Substitutions in a minibinder against a mycobacterial chorismate mutase

The target is a chorismate mutase domain-containing protein from an unclassified Mycobacterium.

Target sequence: MGSCRQRLDQLDTAMIAVIAQRMRLCAEIAELKRKENIPMMQPHRLDHVRAKSIKEGRKLGLDKAFVERLIDVITQESCRLEDVIIGDDGTRS

Starting binder: MSIANRLLARLTSEAIDKVKEERRRRRRAPRRERREIEQVEESLETILEAVENEDDVTDDLFSDFFQSAAKTDNITLLTIAGALYLNYLTVLML

In silico complex, binder last:
């Protein structure tokens, strides 16, 4: 009874779990940046990652615009988390 | 070794451990499936060596690994590869 529905459920669950793990790593990296006074994420690094994601997605047959929207959502949340951990939002030096 | 490469080495090593666990779980599986797991393990060990040596080809190795692993029917391998690739992207933002 390994149906297409069951396969999609497994993929959806894995996707959410991987994204959650990614956000935990983002938090770990943000804390490292705070401790070592490393600057917040720079636009050039975001552009690099965005371009890389588009290139990899196209190789896998994914639509460019779809990959752009997907990675933008993920990186926006990563930047929000980094800002909360490192930035001035509720922390005073 | 750079902070980025230390993180990548840790993440890649953790992925290798998970693949070894999957290899042990699937030791009775058909040969084709067992060989697929072994090939993923070898690819990750090559990546780990490149990361530890700060080799210029590291990015190419991650790309090749991700493209190959994206085609697997093994959901556990796909999850390991996806997690490693997304974490690699996160380290690139460091």
């Amino acid at each position: 009874m390994g149906s297409c529905r069951q396969r999609l459920d497994q993929l959806d669950t894995a996707m959410i779990a991987v994204i959650a793990q990614r956000m935990r790593l983002c938090a770990e990296i943000a804390e490292l940046k705070r401790k070592e006074n490393i600057p917040m994420m720079q636009p050039h690094r975001l552009d690099h990652v965005r371009a890389k994601s588009i290139k990899e997605g196209r190789k896998l047959g994914l639509d460019k615009a779809f990959v752009e929207r997907l990675i933008d959502v993920i990186t926006q949340e990563s930047c929000r988390l980094e800002d909360v951990i490192i930035g001035d939002d509720g922390t005073r030096s | 070794m750079s902070i980025a490469n230390r993180l990548l080495a840790r993440l890649t090593s953790e992925a290798i451990d998970k693949v070894k666990e999957e290899r042990r779980r699937r030791r009775r599986a058909p040969r084709r499936e067992r060989r697929e797991i072994e090939q993923v393990e070898e690819s990750l060990e090559t990546i780990l060596e490149a990361v530890e040596n700060e080799d210029d080809v590291t990015d190419d190795l991650f790309s090749d690994f991700f493209q190959s692993a994206a085609k697997t029917d093994n959901i556990t391998l796909l999850t390991i590869a996806g997690a490693l690739y997304l974490n690699y992207l996160t380290v690139l933002m460091l």

All structures and binding effects here are computed predictions, not measurements.

Trial 1. The binder containing Gln39→Arg is predicted to bind the target more tightly. Neither side chain at this helix 2 position makes lasting contact with the target. Binder Asp59 gains a salt bridge to target Lys52, so the benefit may be indirect. This design becomes the reference.

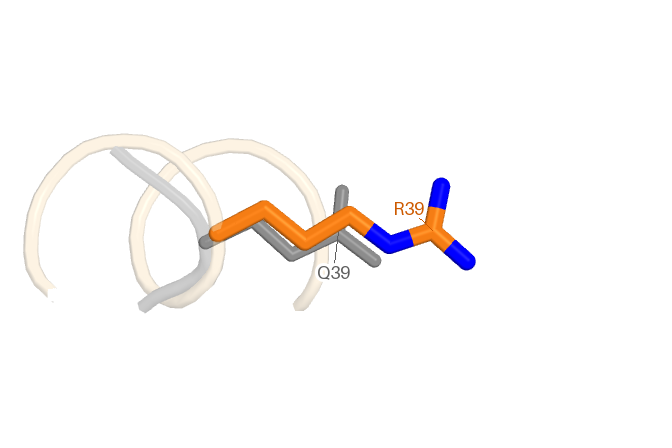
Gln39→Arg, with the old side chain gray and the new one orange; target residues, blue in the close-ups, are too distant to appear. Throughout, dashed lines are the polar contacts of just the one model drawn; the description keeps to bonds found in a majority of the models.

Trial 2. Predicted affinity after Tyr85→Met and Met93→Phe, both in helix 4, is greatly reduced. Met85 keeps the tyrosine's contact with target Glu56 and adds Leu60, while binder Phe66 loses both and the Asp59 salt bridge disappears. Phe93 stays against target Val49 but trades Met41 and Leu46 for Arg45 and His48. The rigid ring may fit poorly where methionine could flex, though either substitution could be responsible.

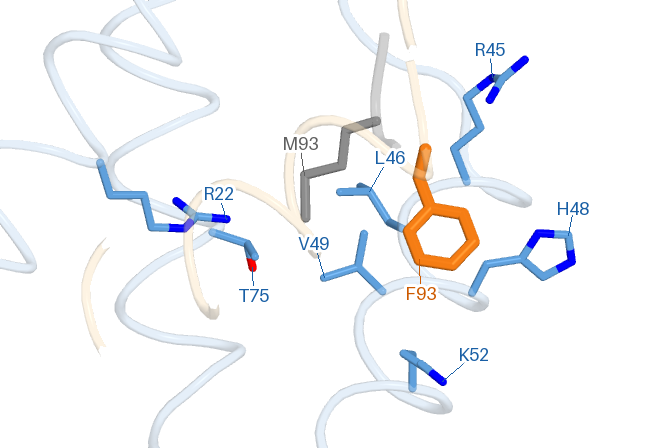
Met93→Phe among target residues including Arg45, Leu46, His48 and Val49.

Trial 3. The changes are Asn87→Leu and Met93→Leu, and the modelled hold on the target is tighter. Leu87, in helix 4, keeps target Leu25 and also reaches Gln21. Leu93 retains the hydrophobic patch of target Met41, Leu46 and Val49, adding contact with Arg45 and a backbone hydrogen bond to Lys33. Better nonpolar packing is plausible at either site. Both substitutions enter the reference.

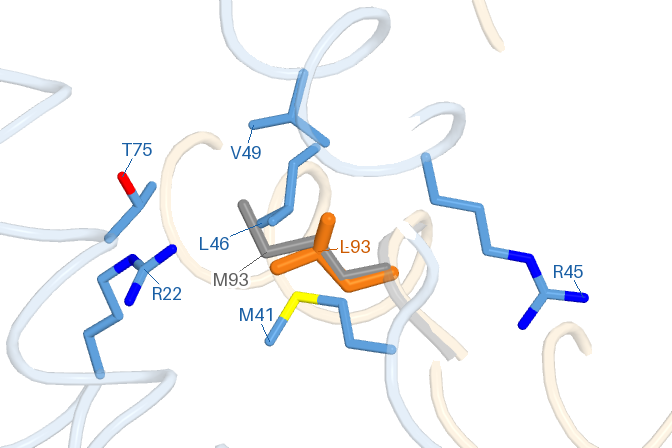
Met93→Leu with target Met41, Arg45, Leu46 and Val49.

Trial 4. There is reason to expect that Asp73→Trp with Leu94→Asp makes binding much weaker. In the reference, Asp73, in the loop before helix 4, forms a backbone hydrogen bond to target Arg7. The terminal Leu94 rests against target Ile29 and Lys33, with a backbone hydrogen bond to Arg45. The variant cannot be placed reliably on the target, so its contacts offer no explanation.

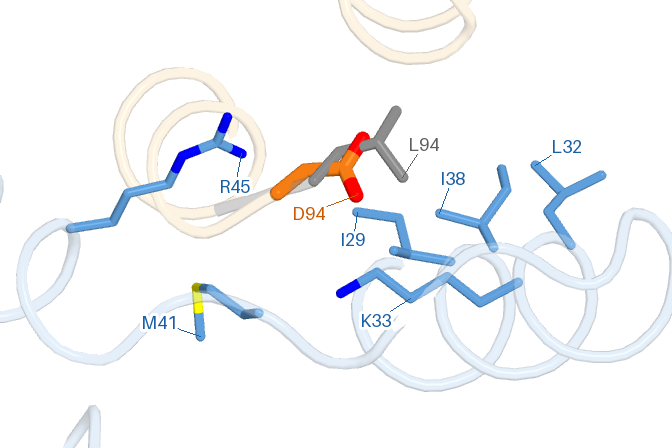
Leu94→Asp with target residues including Ile29, Lys33 and Arg45.

Trial 5. With Arg39→Gln and Tyr85→Met, the binder is predicted to grip the target less well. Position 39 still has no stable target contact. As in trial 2, Met85 touches target Glu56 and Leu60, while binder Phe66 loses them and Asp59 loses its salt bridge. The repetition suggests that methionine disturbs the neighboring helix 3, but undoing Arg39 could itself account for the decline.

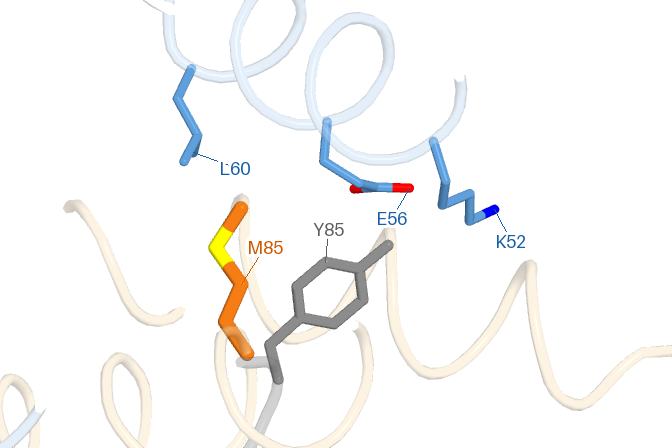
Tyr85→Met with target Lys52, Glu56 and Leu60.

Trial 6. The sequence containing Leu89→Asp is predicted to bind far more loosely. This helix 4 leucine lies against target Lys52. Aspartate forms a salt bridge with that lysine and touches Val49, but binder Asp59 loses its own bridge to Lys52. The likely net effect is to exchange one ion pair for another while putting a charge beside a hydrophobic surface.

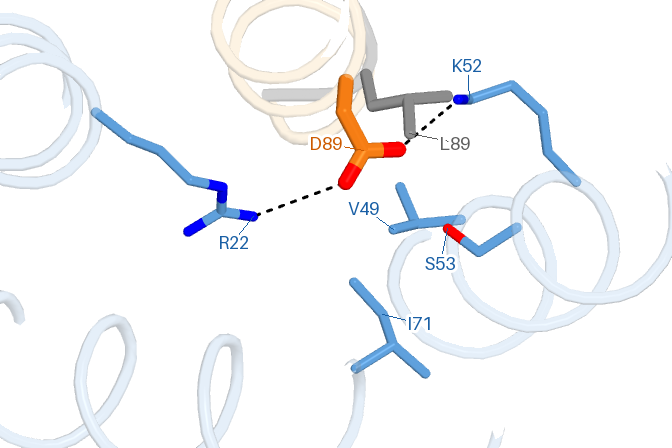
Leu89→Asp with target residues including Val49, Lys52 and Ser53.

Trial 7. Computed affinity after Gln67→Leu and Leu93→Gln falls sharply. Leu67, in helix 3, still meets target Lys59 and Leu60 but cannot make the glutamine's hydrogen bonds to Glu56 and its backbone. Gln93 puts a polar amide against target Met41, Leu46 and Val49 and loses Arg45 and Lys33. Binder Asp59 and Ser63 also lose polar contacts. Each substitution looks mismatched, and their costs cannot be separated.

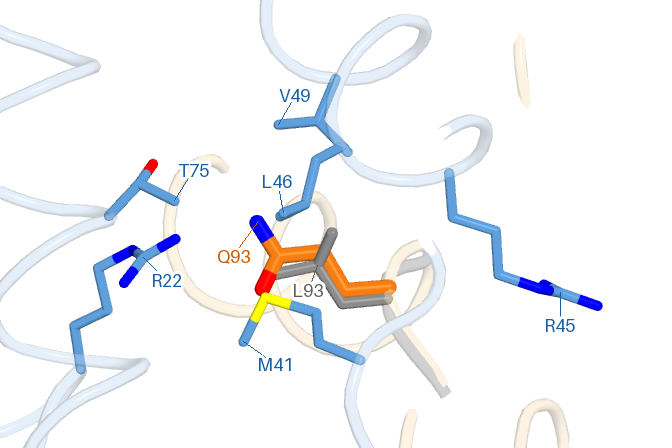
Leu93→Gln with target Met41, Arg45, Leu46 and Val49.

Trial 8. The change is Thr90→Lys, and the predicted hold is looser. Threonine, in helix 4, hydrogen-bonds to target Arg22 and fits against Leu25 and Cys26. Lysine gives up that hydrogen bond, though it reaches target Ile29 and forms a salt bridge with Glu82. Binder Leu93 and Leu94 both lose target Lys33, suggesting that the long side chain unseats the end of the helix.

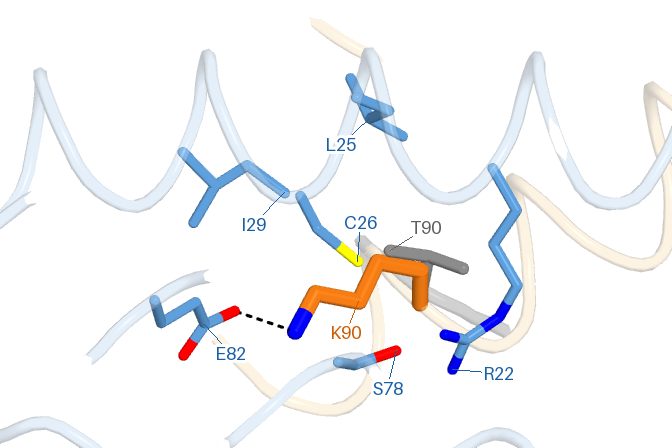
Thr90→Lys with target residues including Arg22, Leu25, Cys26 and Glu82.

Trial 9. Leu93→Ile together with Leu94→Val is expected to make binding much weaker. Ile93 keeps the hydrophobic patch but loses target Arg45 and the backbone hydrogen bond to Lys33. Val94 keeps target Ile29 and its backbone bond to Arg45 but no longer reaches Lys33. Both replacements are nonpolar and branch close to the backbone, so shape and reach probably matter at one or both positions.

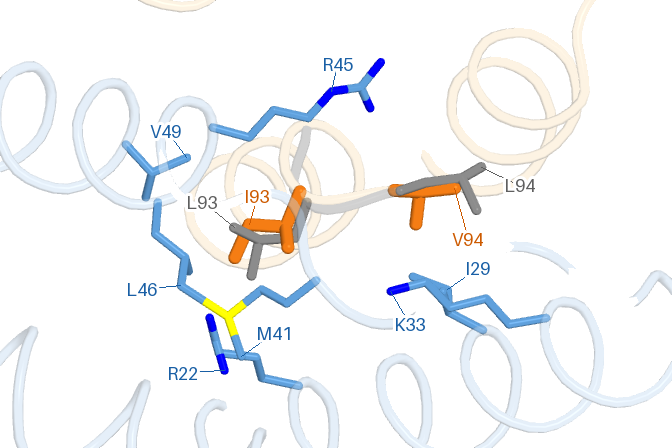
Leu93→Ile and Leu94→Val with target residues including Ile29, Lys33, Met41 and Arg45.

Trial 10. With Asp73→Trp and Leu87→Gln, the modelled grip is about the same. Trp73 preserves the backbone hydrogen bond to target Arg7 and also lies against that residue. Gln87 keeps target Leu25 but loses Gln21. Either both are tolerated or their effects cancel, and neither is kept. Since Trp73 can be accommodated, Asp94 becomes the likelier cause of the result in trial 4.

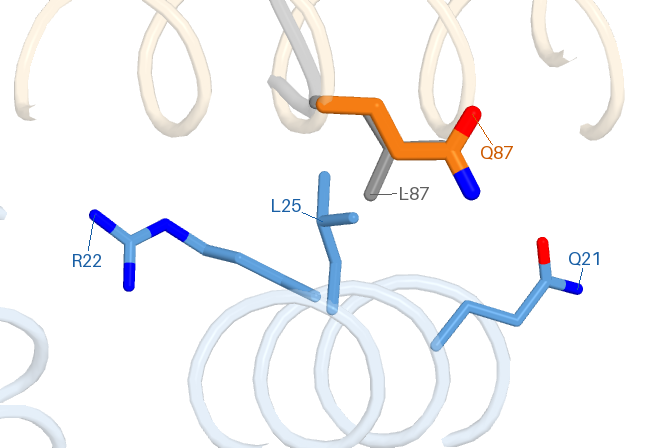
Leu87→Gln with target Gln21, Arg22 and Leu25.

Trial 11. The sequence containing Ala9→Val and Thr72→Ser is predicted to bind more tightly. Position 9, in helix 1, has no persistent target contact, and loop position 72 only grazes target Arg7 before and after. Binder Lys71 gains contact with target Leu60, while binder Leu86 loses Val18. These shifts do not clearly explain the gain. Both substitutions join the reference.

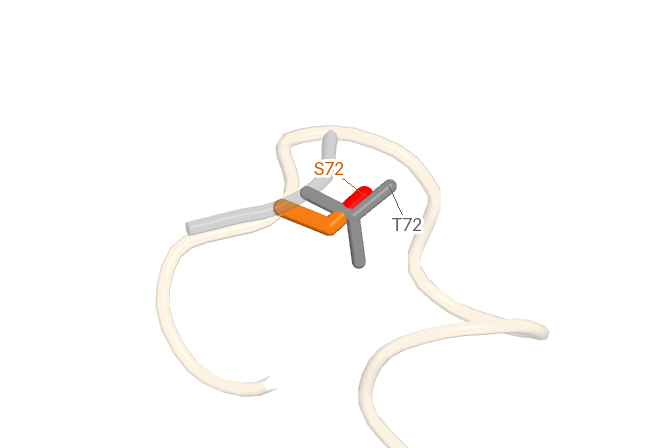
Thr72→Ser, with no target residue near enough to be drawn.

Trial 12. Predicted affinity after Leu78→Ile is essentially unchanged. In helix 4, the leucine just brushes target Leu11 and the isoleucine just brushes Arg7. So marginal a contact probably depends little on branching. Leu78 stays.

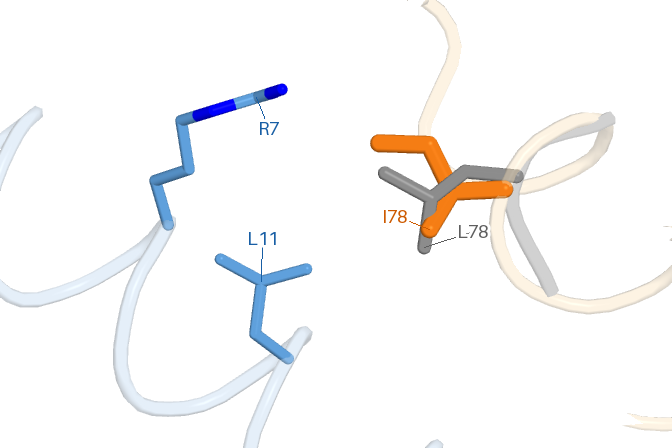
Leu78→Ile with target Arg7 and Leu11.

Trial 13. The changes are Arg10→His and Phe66→Met, and the computed hold is far looser. In helix 1, the shorter, mostly neutral histidine loses the arginine's salt bridge to target Glu28. In helix 3, Met66 keeps target Leu60 but loses Glu56, and binder Lys71 comes away from Leu60. Either the lost charge pair or the lost ring could be costly.

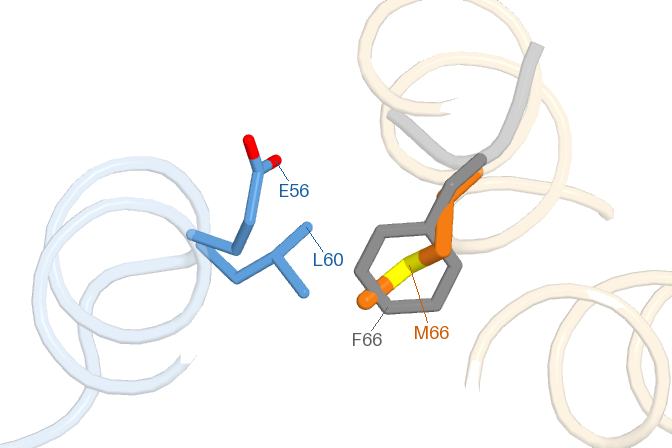
Phe66→Met with target Glu56 and Leu60.

Trial 14. There is reason to expect that Leu7→Glu weakens binding greatly. The helix 1 leucine sits against target Ile29. Glutamate loses this hydrophobic contact and brings a negative charge close to target Glu28, so repulsion probably compounds the loss of packing.

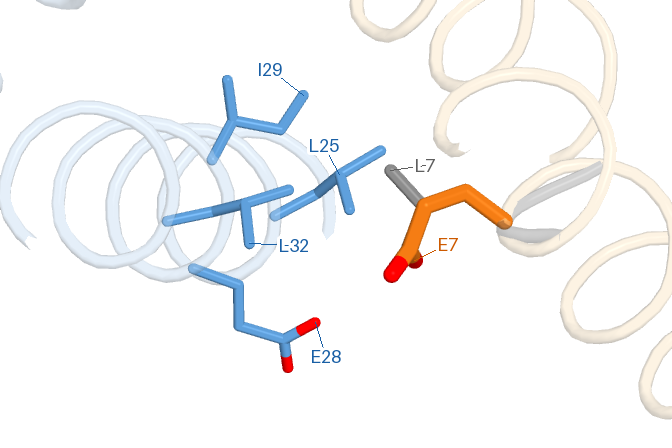
Leu7→Glu with target Leu25, Glu28, Ile29 and Leu32.

Trial 15. With Thr90→Asp, the binder is predicted to grip much less well. Aspartate replaces the hydrogen bond to target Arg22 with a salt bridge but loses Leu25 and Cys26. Taken with trial 8, this suggests that the site prefers a small, neutral residue able to hydrogen-bond and pack at once. Neither charge compensates, even with a salt bridge.

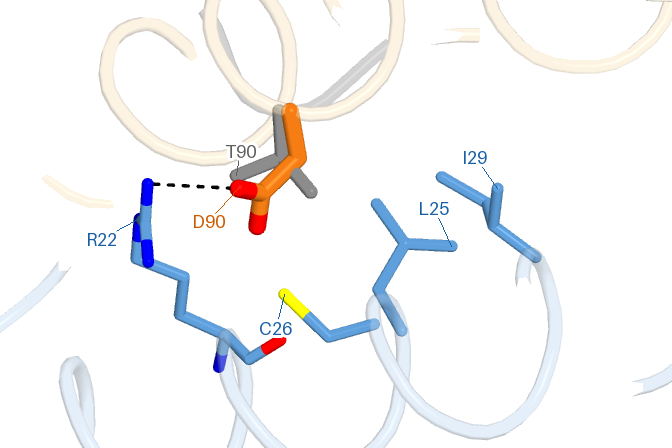
Thr90→Asp with target Arg22, Leu25, Cys26 and Ile29.

Trial 16. The sequence containing Phe66→Ala and Leu87→Ile is predicted to bind far more loosely. Alanine is too short to reach target Glu56 or Leu60, and binder Lys71 again loses Leu60. Ile87 keeps target Leu25 but loses Gln21 and Arg22. Position 87 was also reduced to Leu25 alone in trial 10 without an evident penalty, which points toward the missing Phe66 ring without proving it.

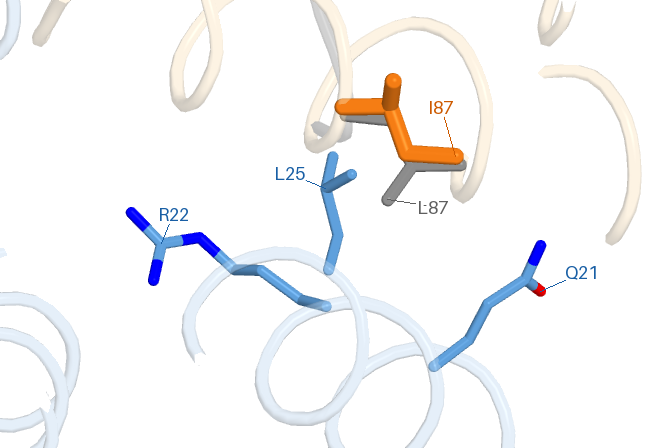
Leu87→Ile with target Gln21, Arg22 and Leu25.

Trial 17. Modelled affinity after Ile75→Ala is reduced. Near the start of helix 4, isoleucine covers target Gln10 and Leu11. Alanine reaches neither, and binder Thr79 loses target Ala14. This end of the helix appears to need nonpolar bulk to stay seated.

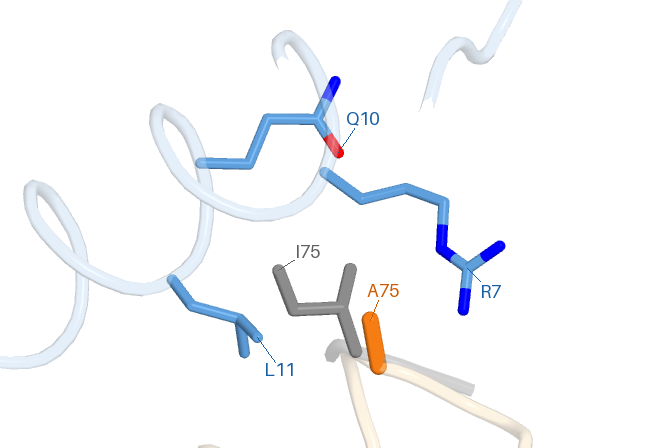
Ile75→Ala with target Arg7, Gln10 and Leu11.

Trial 18. The changes are Leu7→Glu and Gly82→Asn, and the predicted hold is far looser. Glu7 again gives up target Ile29 and approaches the like charge of Glu28. Position 82, in helix 4, only skims target Val18 as either residue. Glu7 alone gave a large drop in trial 14, so Asn82 evidently provides no rescue, and its own effect is unclear.

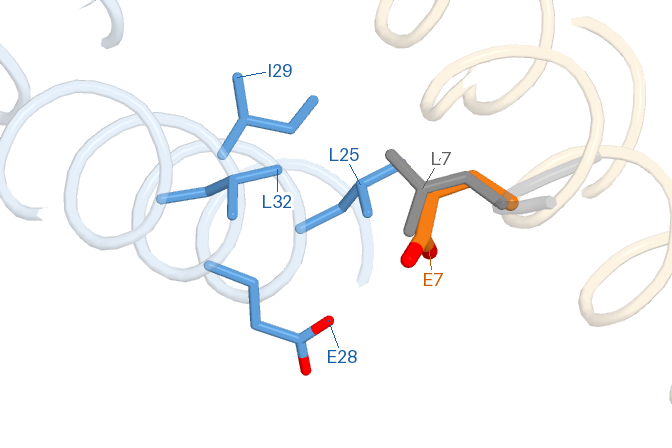
Leu7→Glu with target Leu25, Glu28, Ile29 and Leu32.

Trial 19. Lys18→Ala with Arg28→Gly is expected to leave binding about as strong as before. Lys18, in helix 1, makes only glancing contact with target Gln21, which alanine loses. Loop position 28 does not engage the target in either form. Both side chains seem to contribute little, and the reference is unchanged.

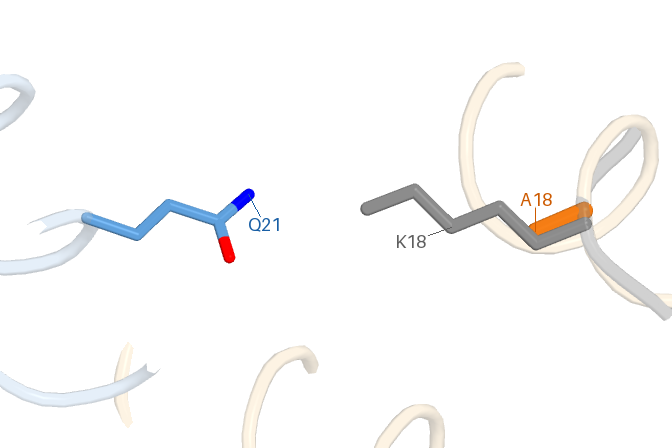
Lys18→Ala with target Gln21.

The best design is the reference from trial 11, carrying Ala9→Val, Gln39→Arg, Thr72→Ser, Asn87→Leu and Met93→Leu. It is predicted to bind far better than the starting design, with a confidently modelled interface.

Final binder: MSIANRLLVRLTSEAIDKVKEERRRRRRAPRRERREIERVEESLETILEAVENEDDVTDDLFSDFFQSAAKSDNITLLTIAGALYLLYLTVLLL

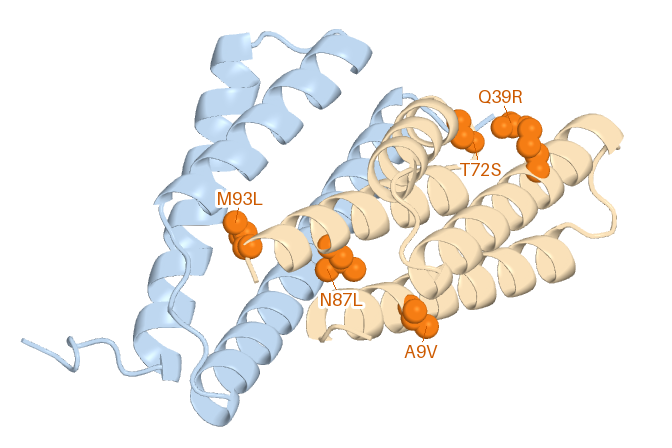
The final complex, with the target pale blue, the binder pale orange and the side chains that differ from the start as orange spheres.

Against this target, the predictions favor a largely nonpolar face along binder helix 4. They favor a bulky hydrophobic residue at 75 against target Leu11, leucine at 89 against Val49 and Lys52, and small, neutral Thr90 between Arg22, Leu25 and Cys26. At the tip, they favor Leu93 on target Met41, Leu46 and Val49 and Leu94 on Ile29 and Lys33, although those positions were changed only in pairs. Leu87 suits target Leu25 but may be less critical.

On the flanking helices, the predictions favor Leu7 against target Ile29. With less certainty, they favor Arg10 paired with target Glu28, aromatic Phe66 and Tyr85 near Glu56 and Leu60, hydrogen bonding from Gln67 to Glu56, and the Asp59 salt bridge to Lys52. Binder positions 18, 28 and 78 appear tolerant of the changes tried. The predictions argue against a negative charge beside target Glu28, against shrinking the hydrophobic anchors, and against introducing charge at binder positions 89, 90 and probably 94, even where a new salt bridge can form.